How does a small helical protein hold on to a surface that is both greasy and charged? The site considered here, on an IPExxxVDY family protein from Bacteroidota, mixes leucine, valine and tyrosine with several acidic side chains. A binder has to cover the hydrocarbon without stranding those carboxylates away from water or a polar partner.

The target sequence is: MHETTAMARKKLISEPLSYPDLGIIGISSQLKDYRLAYHINLTAALSLTRLDDLPVYQEKEGTLPEFPLFAYYECNRRLHFYLIGNSNHTAKLVPAYRQADYFLLTKGPFDPEHLDSLLRTIRKIEGVQLAFNVEGAKVKNLEGIMTDLELHLVGKGV

The starting design, a 65-residue minibinder, is: NEELIRQLEYQVRRFDRALDIVRELIEDNPEAFRNGDSEAFARVFELLGKLFRGIYKVLKKLAEQ

Modelled complex:
Amino acid sequence: MHETTAMARKKLISEPLSYPDLGIIGISSQLKDYRLAYHINLTAALSLTRLDDLPVYQEKEGTLPEFPLFAYYECNRRLHFYLIGNSNHTAKLVPAYRQADYFLLTKGPFDPEHLDSLLRTIRKIEGVQLAFNVEGAKVKNLEGIMTDLELHLVGKGV
Amino acid sequence: NEELIRQLEYQVRRFDRALDIVRELIEDNPEAFRNGDSEAFARVFELLGKLFRGIYKVLKKLAEQ
């Protein structure tokens, strides 16, 4: 108990309790969203399917811009995959990561080897200039994004 | 202050959307609701709790002004 108490205080000081089962890959590519999704499906054996654009509240602007969204649920690993565009006509989903044109999110049982393999696979796609891991703690609006995503997807099985 | 009021209004809209989803789930799956065995119900109720706490956080920030 005493050691646990000291560790609990340390966690409170360090602050963010993020989404531990969430992986985020930033992707720099000039490919259009449907082309990137096609190549990801082909090379990573996924079946990302386009959904209605995702509305995400932007606190500073007080606006609700919509971003391209593709989704897939892989039963074998119990993993959800979401490909989300970082830009629309007027806004960035995550302004701190302007170098990313898209984010590929993975949600579910964490497997660092699989995430690393996925990253390497995306890097090999012709038309992808960069692919990199994004630490959730560095995405200031992550909770808002995930809340709007969850609302958007409830009842859709993805 | 206006930003916080806008945030509150949007959090309430999120909460209203989640309630609409609950109503739809009950209408579509009355037996699953009675038996409490739907994963979708669990996810929506967890989301409702998260949204309620979000509303509380914004209200606290407004009170601190």
């Amino acid at each position: 108990m005493h050691e646990t108490t000291a560790m609990a205080r340390k966690k409170l000081i360090s602050e963010p309790l993020s989404y531990p089962d969430l992986g985020i890959i930033g992707i720099s590519s000039q490919l259009k969203d449907y082309r990137l999704a096609y190549h990801i499906n082909l090379t990573a054996a996924l079946s990302l399917t386009r959904l209605d654009d995702l509305p995400v509240y932007q606190e500073k602007e007080g606006t609700l811009p919509e971003f391209p969204l593709f989704a897939y649920y892989e039963c074998n690993r119990r993993l959800h995959f979401y490909l989300i565009g970082n830009s629309n006509h007027t806004a960035k989903l995550v302004p701190a990561y302007r170098q990313a044109d898209y984010f590929l999110l993975t949600k579910g049982p964490f497997d660092p080897e699989h995430l690393d393999s996925l990253l390497r696979t995306i890097r090999k796609i012709e038309g992808v200039q960069l692919a990199f891991n994004v630490e959730g703690a560095k995405v200031k609006n992550l909770e808002g994004i995930m809340t709007d995503l969850e609302l958007h997807l409830v009842g859709k099985g993805v | 202050n206006e930003e916080l009021i806008r945030q509150l209004e949007y959090q309430v809209r999120r909460f209203d959307r989640a309630l609409d989803i609950v109503r739809e789930l009950i209408e579509d799956n009355p037996e699953a609701f009675r038996n409490g065995d739907s994963e979708a119900f669990a996810r929506v109720f967890e989301l409702l709790g998260k949204l309620f706490r979000g509303i509380y956080k914004v209200l606290k920030k407004l009170a601190e002004q």

Nothing here is measured in a lab: the structures are computed, and each effect is judged from the predicted interface. Every mutant is made from the running best and compared with it. Mutations are always in the binder, and the residues they contact are the target's.

Is p.Lys50Pro predicted to be a gain-of-affinity mutation? Lys50, in helix 3, hydrogen-bonds to the target's Tyr19 and Thr147 and rests against Glu143.

Result: No, predicted affinity falls sharply, and the starting design stays. The mutant cannot be placed reliably on the target. Proline removes the lysine's amino group and lacks a backbone NH, so it probably disrupts the helix at this point.

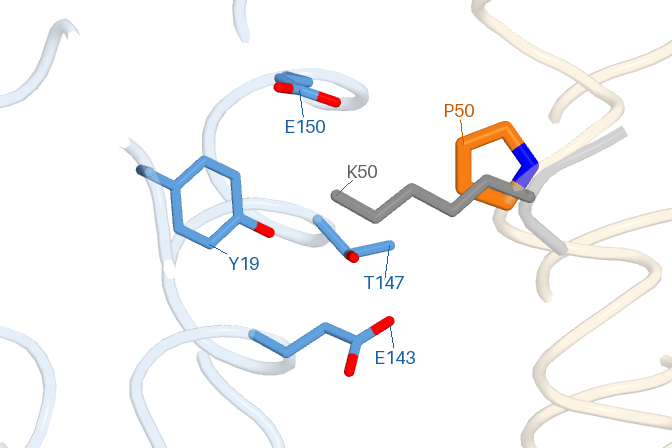
p.Lys50Pro overlaid on the earlier pose near target Tyr19, Glu143, Thr147 and Glu150, with the old side chain gray, the new one orange and target residues blue. In every panel, a dashed line is a polar contact in that particular model; only those that persist from model to model count as bonds in the text.

Does p.Glu3Arg/p.Arg14Gln tend to improve or spoil binding? In helix 1, Glu3 sits close to the like-charged target Glu59. Arg14 forms a salt bridge with Asp148, hydrogen-bonds to the Gly144 backbone and touches Thr147 and Leu151.

Result: It improves predicted binding, and both mutations are carried forward. Arg3 lies against Glu59 and Lys60, while Gln14 keeps only Leu151. Binder Arg43 gains a hydrogen bond to the Val158 backbone, binder Leu47 and Leu51 reach Thr147, and Lys50 loses its earlier contacts. Relief of charge repulsion may help, but the two mutations cannot be credited separately.

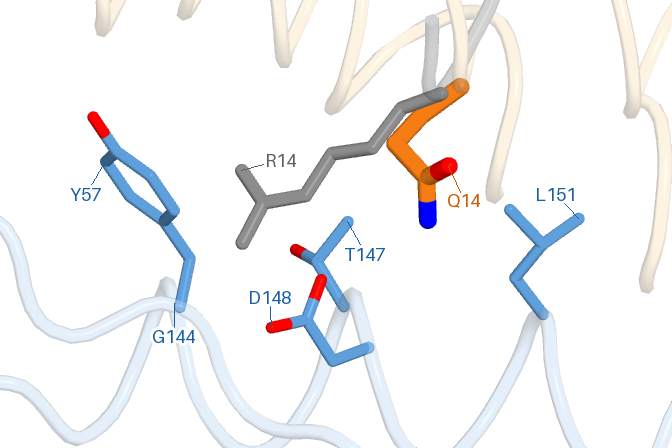
p.Arg14Gln with target Tyr57, Gly144, Thr147, Asp148 and Leu151.

Should we expect p.Gln7Leu to boost binding? Gln7, in helix 1, leans on the target's Tyr57 and Glu59.

Result: Yes, a boost is predicted, and Leu7 joins the running best. It touches the same residues. Leucine probably makes a better neighbour for the tyrosine ring and the hydrocarbon part of the glutamate, with no polar amide to pull out of water.

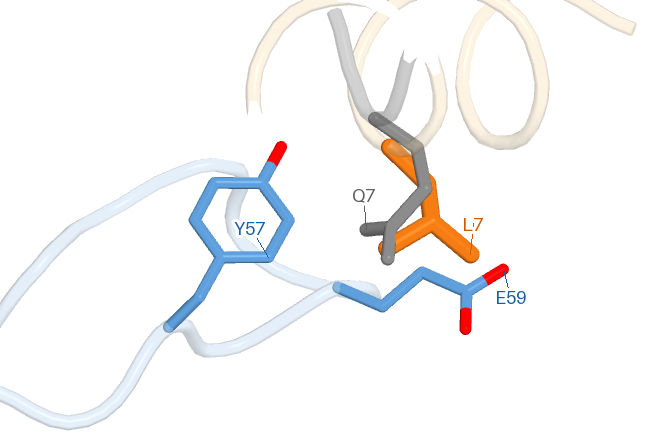
p.Gln7Leu with target Tyr57 and Glu59.

Is p.Leu47Val/p.Lys57Arg worth pursuing for binding? In helix 3, Leu47 covers the target's Thr147, Glu150 and Leu151, while Lys57 has no lasting partner.

Result: Yes, it is predicted to bind better, and both mutations stay. Val47 keeps Glu150 and Leu151 but lets go of Thr147. Arg57 forms a salt bridge with Glu143, and binder Arg43 gains a hydrogen bond to Tyr82. The new charge pair is a plausible contributor, though the valine's share is unknown.

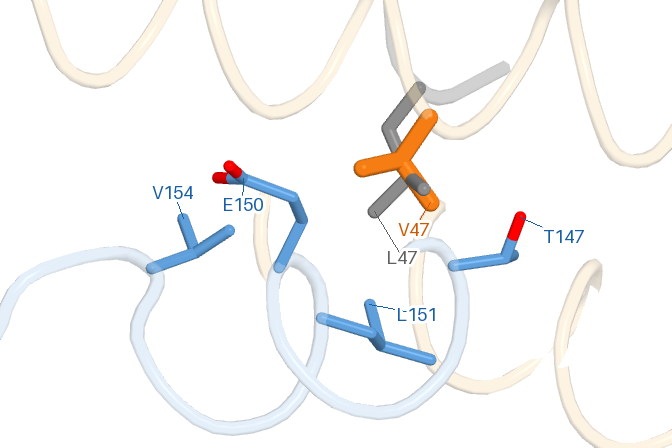
p.Leu47Val with target Thr147, Glu150, Leu151 and Val154.

Is p.Arg57Tyr bad news for binding? The binder's Arg57 currently pairs with the target's Glu143.

Result: Yes, predicted binding suffers, so arginine stays. Tyrosine finds no stable contact at this binder position. Since the earlier lysine found none either, the position seems to benefit from arginine's combination of positive charge, reach and a broad hydrogen-bonding tip.

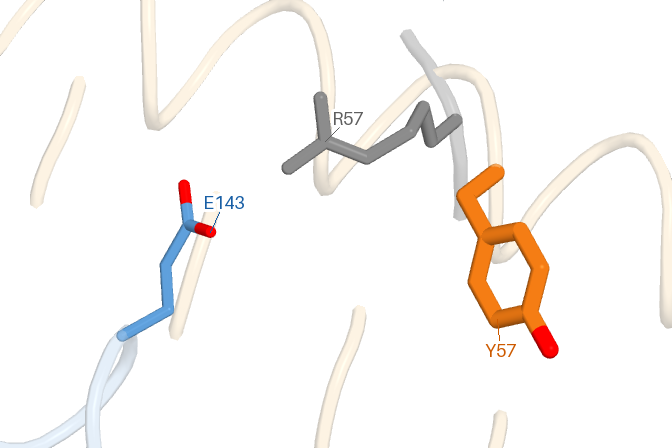
Binder p.Arg57Tyr with target Glu143.

How does p.Arg17Val affect recognition of the target? Arg17, in helix 1, lies against the target's Leu151.

Result: Predicted recognition suffers badly, and the mutation is dropped. No dependable binding arrangement emerges. Arginine's long hydrocarbon stem can cover a leucine while its charge stays in water. Valine may be too short for that, and its branching next to the backbone is less suited to a helix.

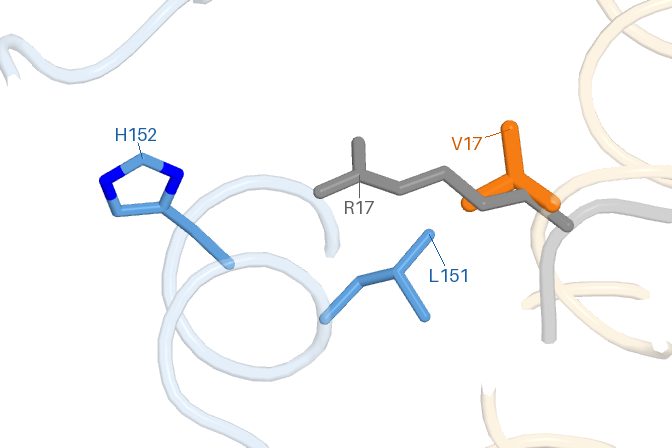
p.Arg17Val overlaid on the earlier pose, with target Leu151 and His152.

Is p.Ala40Pro a gain-of-affinity mutation? Ala40, in helix 3, only grazes the target's Val154.

Result: Yes, predicted affinity improves, and Pro40 is carried forward. It makes no steady contact itself. Nearby, binder Arg43 settles against Leu153 and Val154 and hydrogen-bonds to the Leu153 backbone, while giving up a salt bridge to Glu150. Binder Arg17 loses Leu151. The benefit looks indirect: proline is often tolerated near the start of a helix and, unlike at position 50, may help position it.

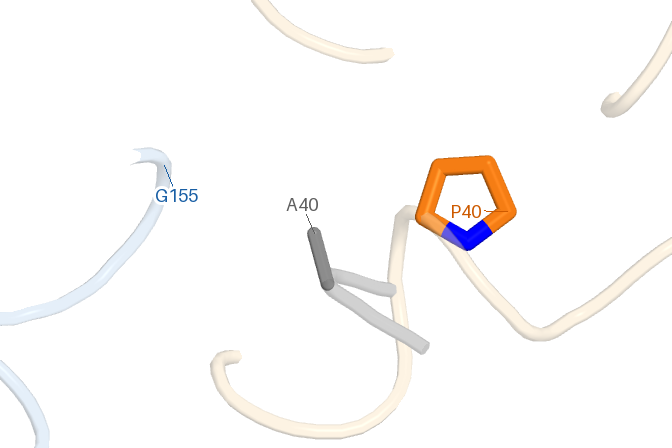
p.Ala40Pro with target Gly155.

Would p.Arg6Val tend to help or harm binding? Arg6, in helix 1, brushes the target's Tyr57 and the stretch from Glu59 to Gly62.

Result: It harms predicted binding severely, so Arg6 stays. Val6 only skims Tyr57, although binder Arg17 regains Leu151. Such light contacts do not explain so large a drop. Losing a positive charge near the acidic Glu59 and Glu61 could matter, as could valine's poorer fit in a helix.

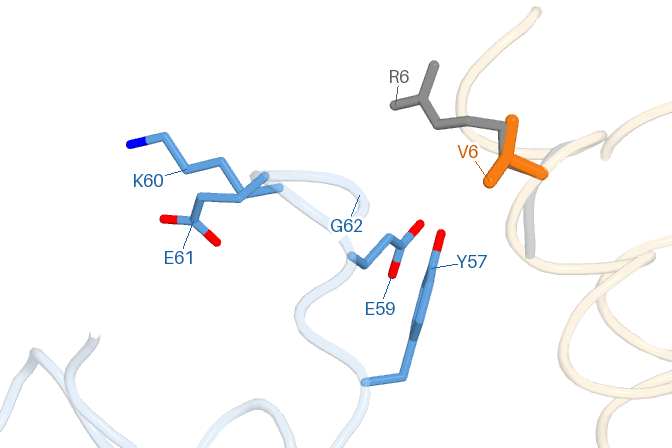
p.Arg6Val with target Tyr57, Glu59, Lys60, Glu61 and Gly62.

Should we expect a boost from p.Glu24Arg? Glu24, in helix 1, has no regular contact with the target.

Result: No, expect little change in binding, and the running best stands. Arg24 finds no partner either, so the reversed charge is probably too remote to count.

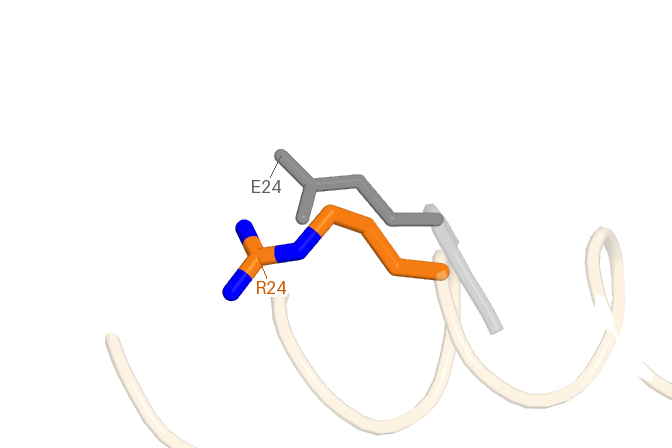
p.Glu24Arg, with no target residue close enough to draw.

Is the p.Val44Ala mutant worth pursuing? Val44, in helix 3, sits against the target's Val154.

Result: Not for binding, which is predicted to be about the same, so Val44 stays. Alanine makes only glancing contact with Val154, while binder Glu46 no longer sits close to the like-charged Glu150. The two effects may offset each other, or the valine contact may simply contribute little.

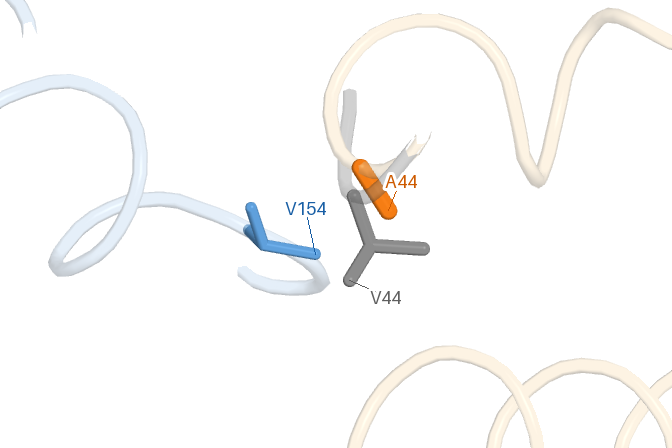
p.Val44Ala with target Val154.

Does p.Asn1Ser spell trouble for binding? Asn1, in the loop at the binder's N terminus, does not engage the target.

Result: No, the prediction is neutral, and the mutation is not kept. Serine also stays clear of the target, as might be expected for a swap of small polar residues at a chain end.

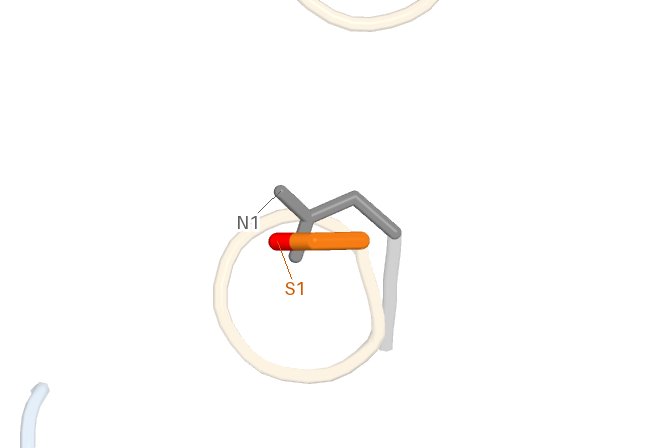
p.Asn1Ser, with no target residue within drawing range.

What does p.Ala18Val/p.Val47Ala do to recognition? Ala18, in helix 1, just reaches the target's Leu151, and Val47, in helix 3, contacts Glu150 and Leu151.

Result: Predicted recognition deteriorates greatly, and neither mutation is kept. The model finds no convincing complex. Extra bulk at 18 may crowd the region around Leu151, and lost bulk at 47 may leave a gap there. Either or both could be responsible.

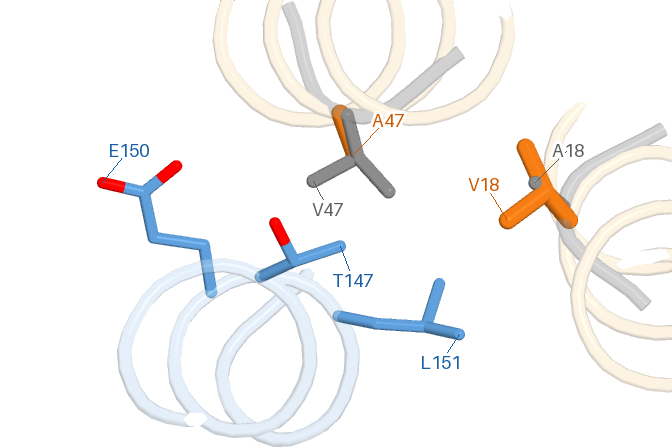
p.Ala18Val/p.Val47Ala overlaid on the earlier pose, with target Thr147, Glu150 and Leu151.

Does p.Ala42Asn/p.Lys50Thr/p.Gly54Ala bring a gain of affinity? All three lie in helix 3. Ala42 and Gly54 have no steady partners, while Lys50 now touches and hydrogen-bonds to the target's Tyr19 and forms a salt bridge with Glu150.

Result: Yes, predicted affinity rises, and all three are carried forward. Thr50 rests on Leu17 and Glu143, Ala54 grazes Glu143, and Asn42 stays out of contact. Binder Arg43 recovers its salt bridge to Glu150, Arg17 returns to Leu151 and Arg57 reaches Ser14, while Glu46 is no longer close to Glu150. Alanine may steady the helix relative to glycine, but no single mutation can take the credit. Lysine's bonds evidently are dispensable here, which points to backbone disruption as the trouble with Pro50.

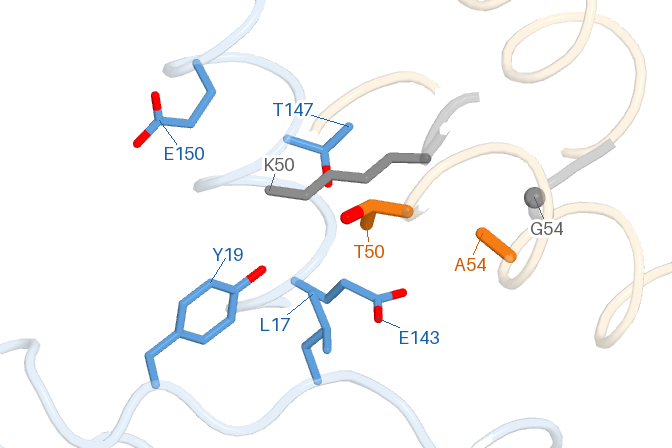
p.Lys50Thr/p.Gly54Ala with target Leu17, Tyr19, Glu143, Thr147 and Glu150.

Is p.Ala18Tyr likely to improve or spoil binding? Ala18 is in faint contact with the target's Leu151.

Result: It spoils predicted binding by a wide margin, so alanine stays. The mutant has no trustworthy placement on the target. There is probably no room for a ring, a reading consistent with the earlier mutant carrying Val18.

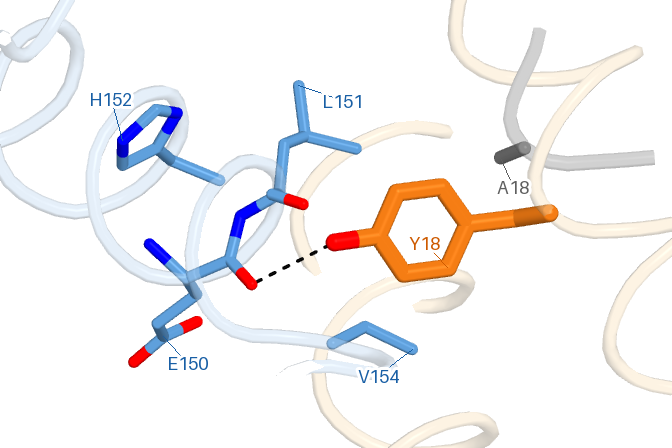
p.Ala18Tyr with target Glu150, Leu151, His152 and Val154.

Can we expect p.Arg43Asn/p.Tyr56Met to boost binding? In helix 3, Arg43 forms a salt bridge with the target's Glu150, lies along Leu153 and Val154, and hydrogen-bonds to Tyr82 and the backbones of Leu153 and Val158. Tyr56 touches Ile13.

Result: No, expect a steep decline in binding, and both mutations are dropped. Neither new residue holds a contact. Binder Thr50 shifts from Leu17 and Glu143 to Thr147, and binder Arg17 loses Leu151. Short, neutral asparagine seems unable to replace arginine's network, though losing the tyrosine may also contribute.

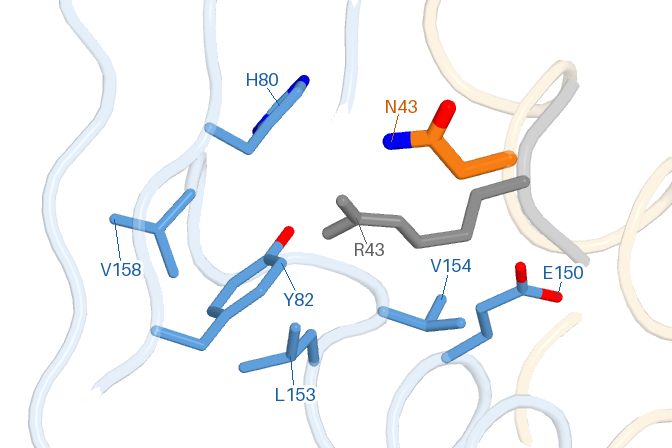
p.Arg43Asn with target His80, Tyr82, Glu150, Leu153, Val154 and Val158.

Is p.Tyr10Phe/p.Val47Ile worth pursuing for binding? Tyr10, in helix 1, nestles against the target's Tyr57, Leu64 and Asp148 and hydrogen-bonds to that aspartate. Val47 contacts Glu150 and Leu151.

Result: No, it is predicted to bind far worse, and the running best stands. The complex can no longer be modelled with confidence. Phenylalanine lacks the hydroxyl that satisfies Asp148, making it the likelier culprit, since position 47 earlier accommodated leucine. Isoleucine branches differently, however, and cannot be cleared.

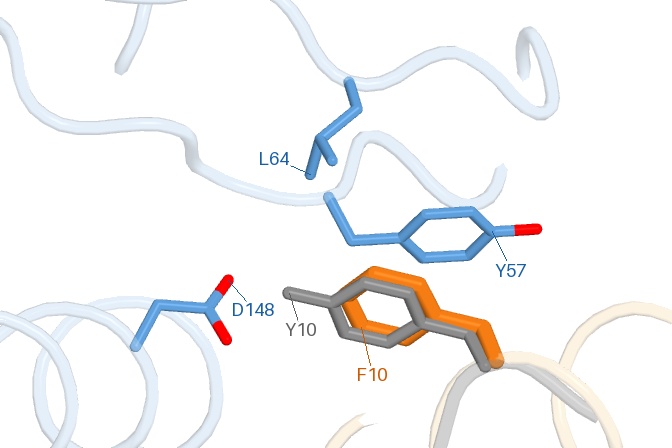
p.Tyr10Phe overlaid on the earlier pose, with target Tyr57, Leu64 and Asp148.

The overall best carries p.Glu3Arg/p.Gln7Leu/p.Arg14Gln/p.Ala40Pro/p.Ala42Asn/p.Leu47Val/p.Lys50Thr/p.Gly54Ala/p.Lys57Arg. Its modelled interface is confident, and it is predicted to bind far better than the starting design.

Its sequence is: NERLIRLLEYQVRQFDRALDIVRELIEDNPEAFRNGDSEPFNRVFEVLGTLFRAIYRVLKKLAEQ

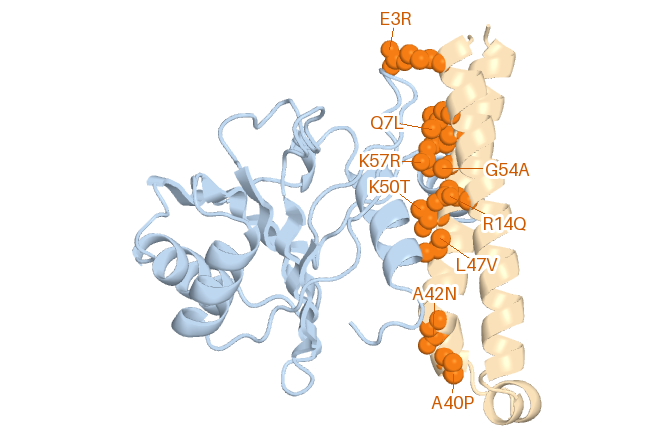
The final complex, with the target pale blue, the binder pale orange and side chains that differ from the start as orange spheres.

So what does this target want? The predictions favor hydrocarbon over its greasy patches and well-placed partners for its acids. On binder helix 1, that means Leu7 against the target's Tyr57, Tyr10 offering a hydroxyl to Asp148, and arginines at 3 and 6 near the loop bearing Glu59. The target's Leu151 is covered by the binder's Gln14, Arg17, Ile21 and Val47. On helix 3, the predictions favor Arg43 spanning the target's Glu150, Tyr82 and C-terminal backbone, and Arg57 pairing with Glu143, with proline at 40 and a compact threonine fitting at 50. Support for positions 3, 10, 14, 43, 47 and the threonine at 50 comes only from combined mutations.

The predictions argue against proline at 50, added bulk at 18, valine in place of Arg6 or Arg17, and tyrosine in place of Arg57. The changes tried at binder positions 1, 24 and 44 make little predicted difference.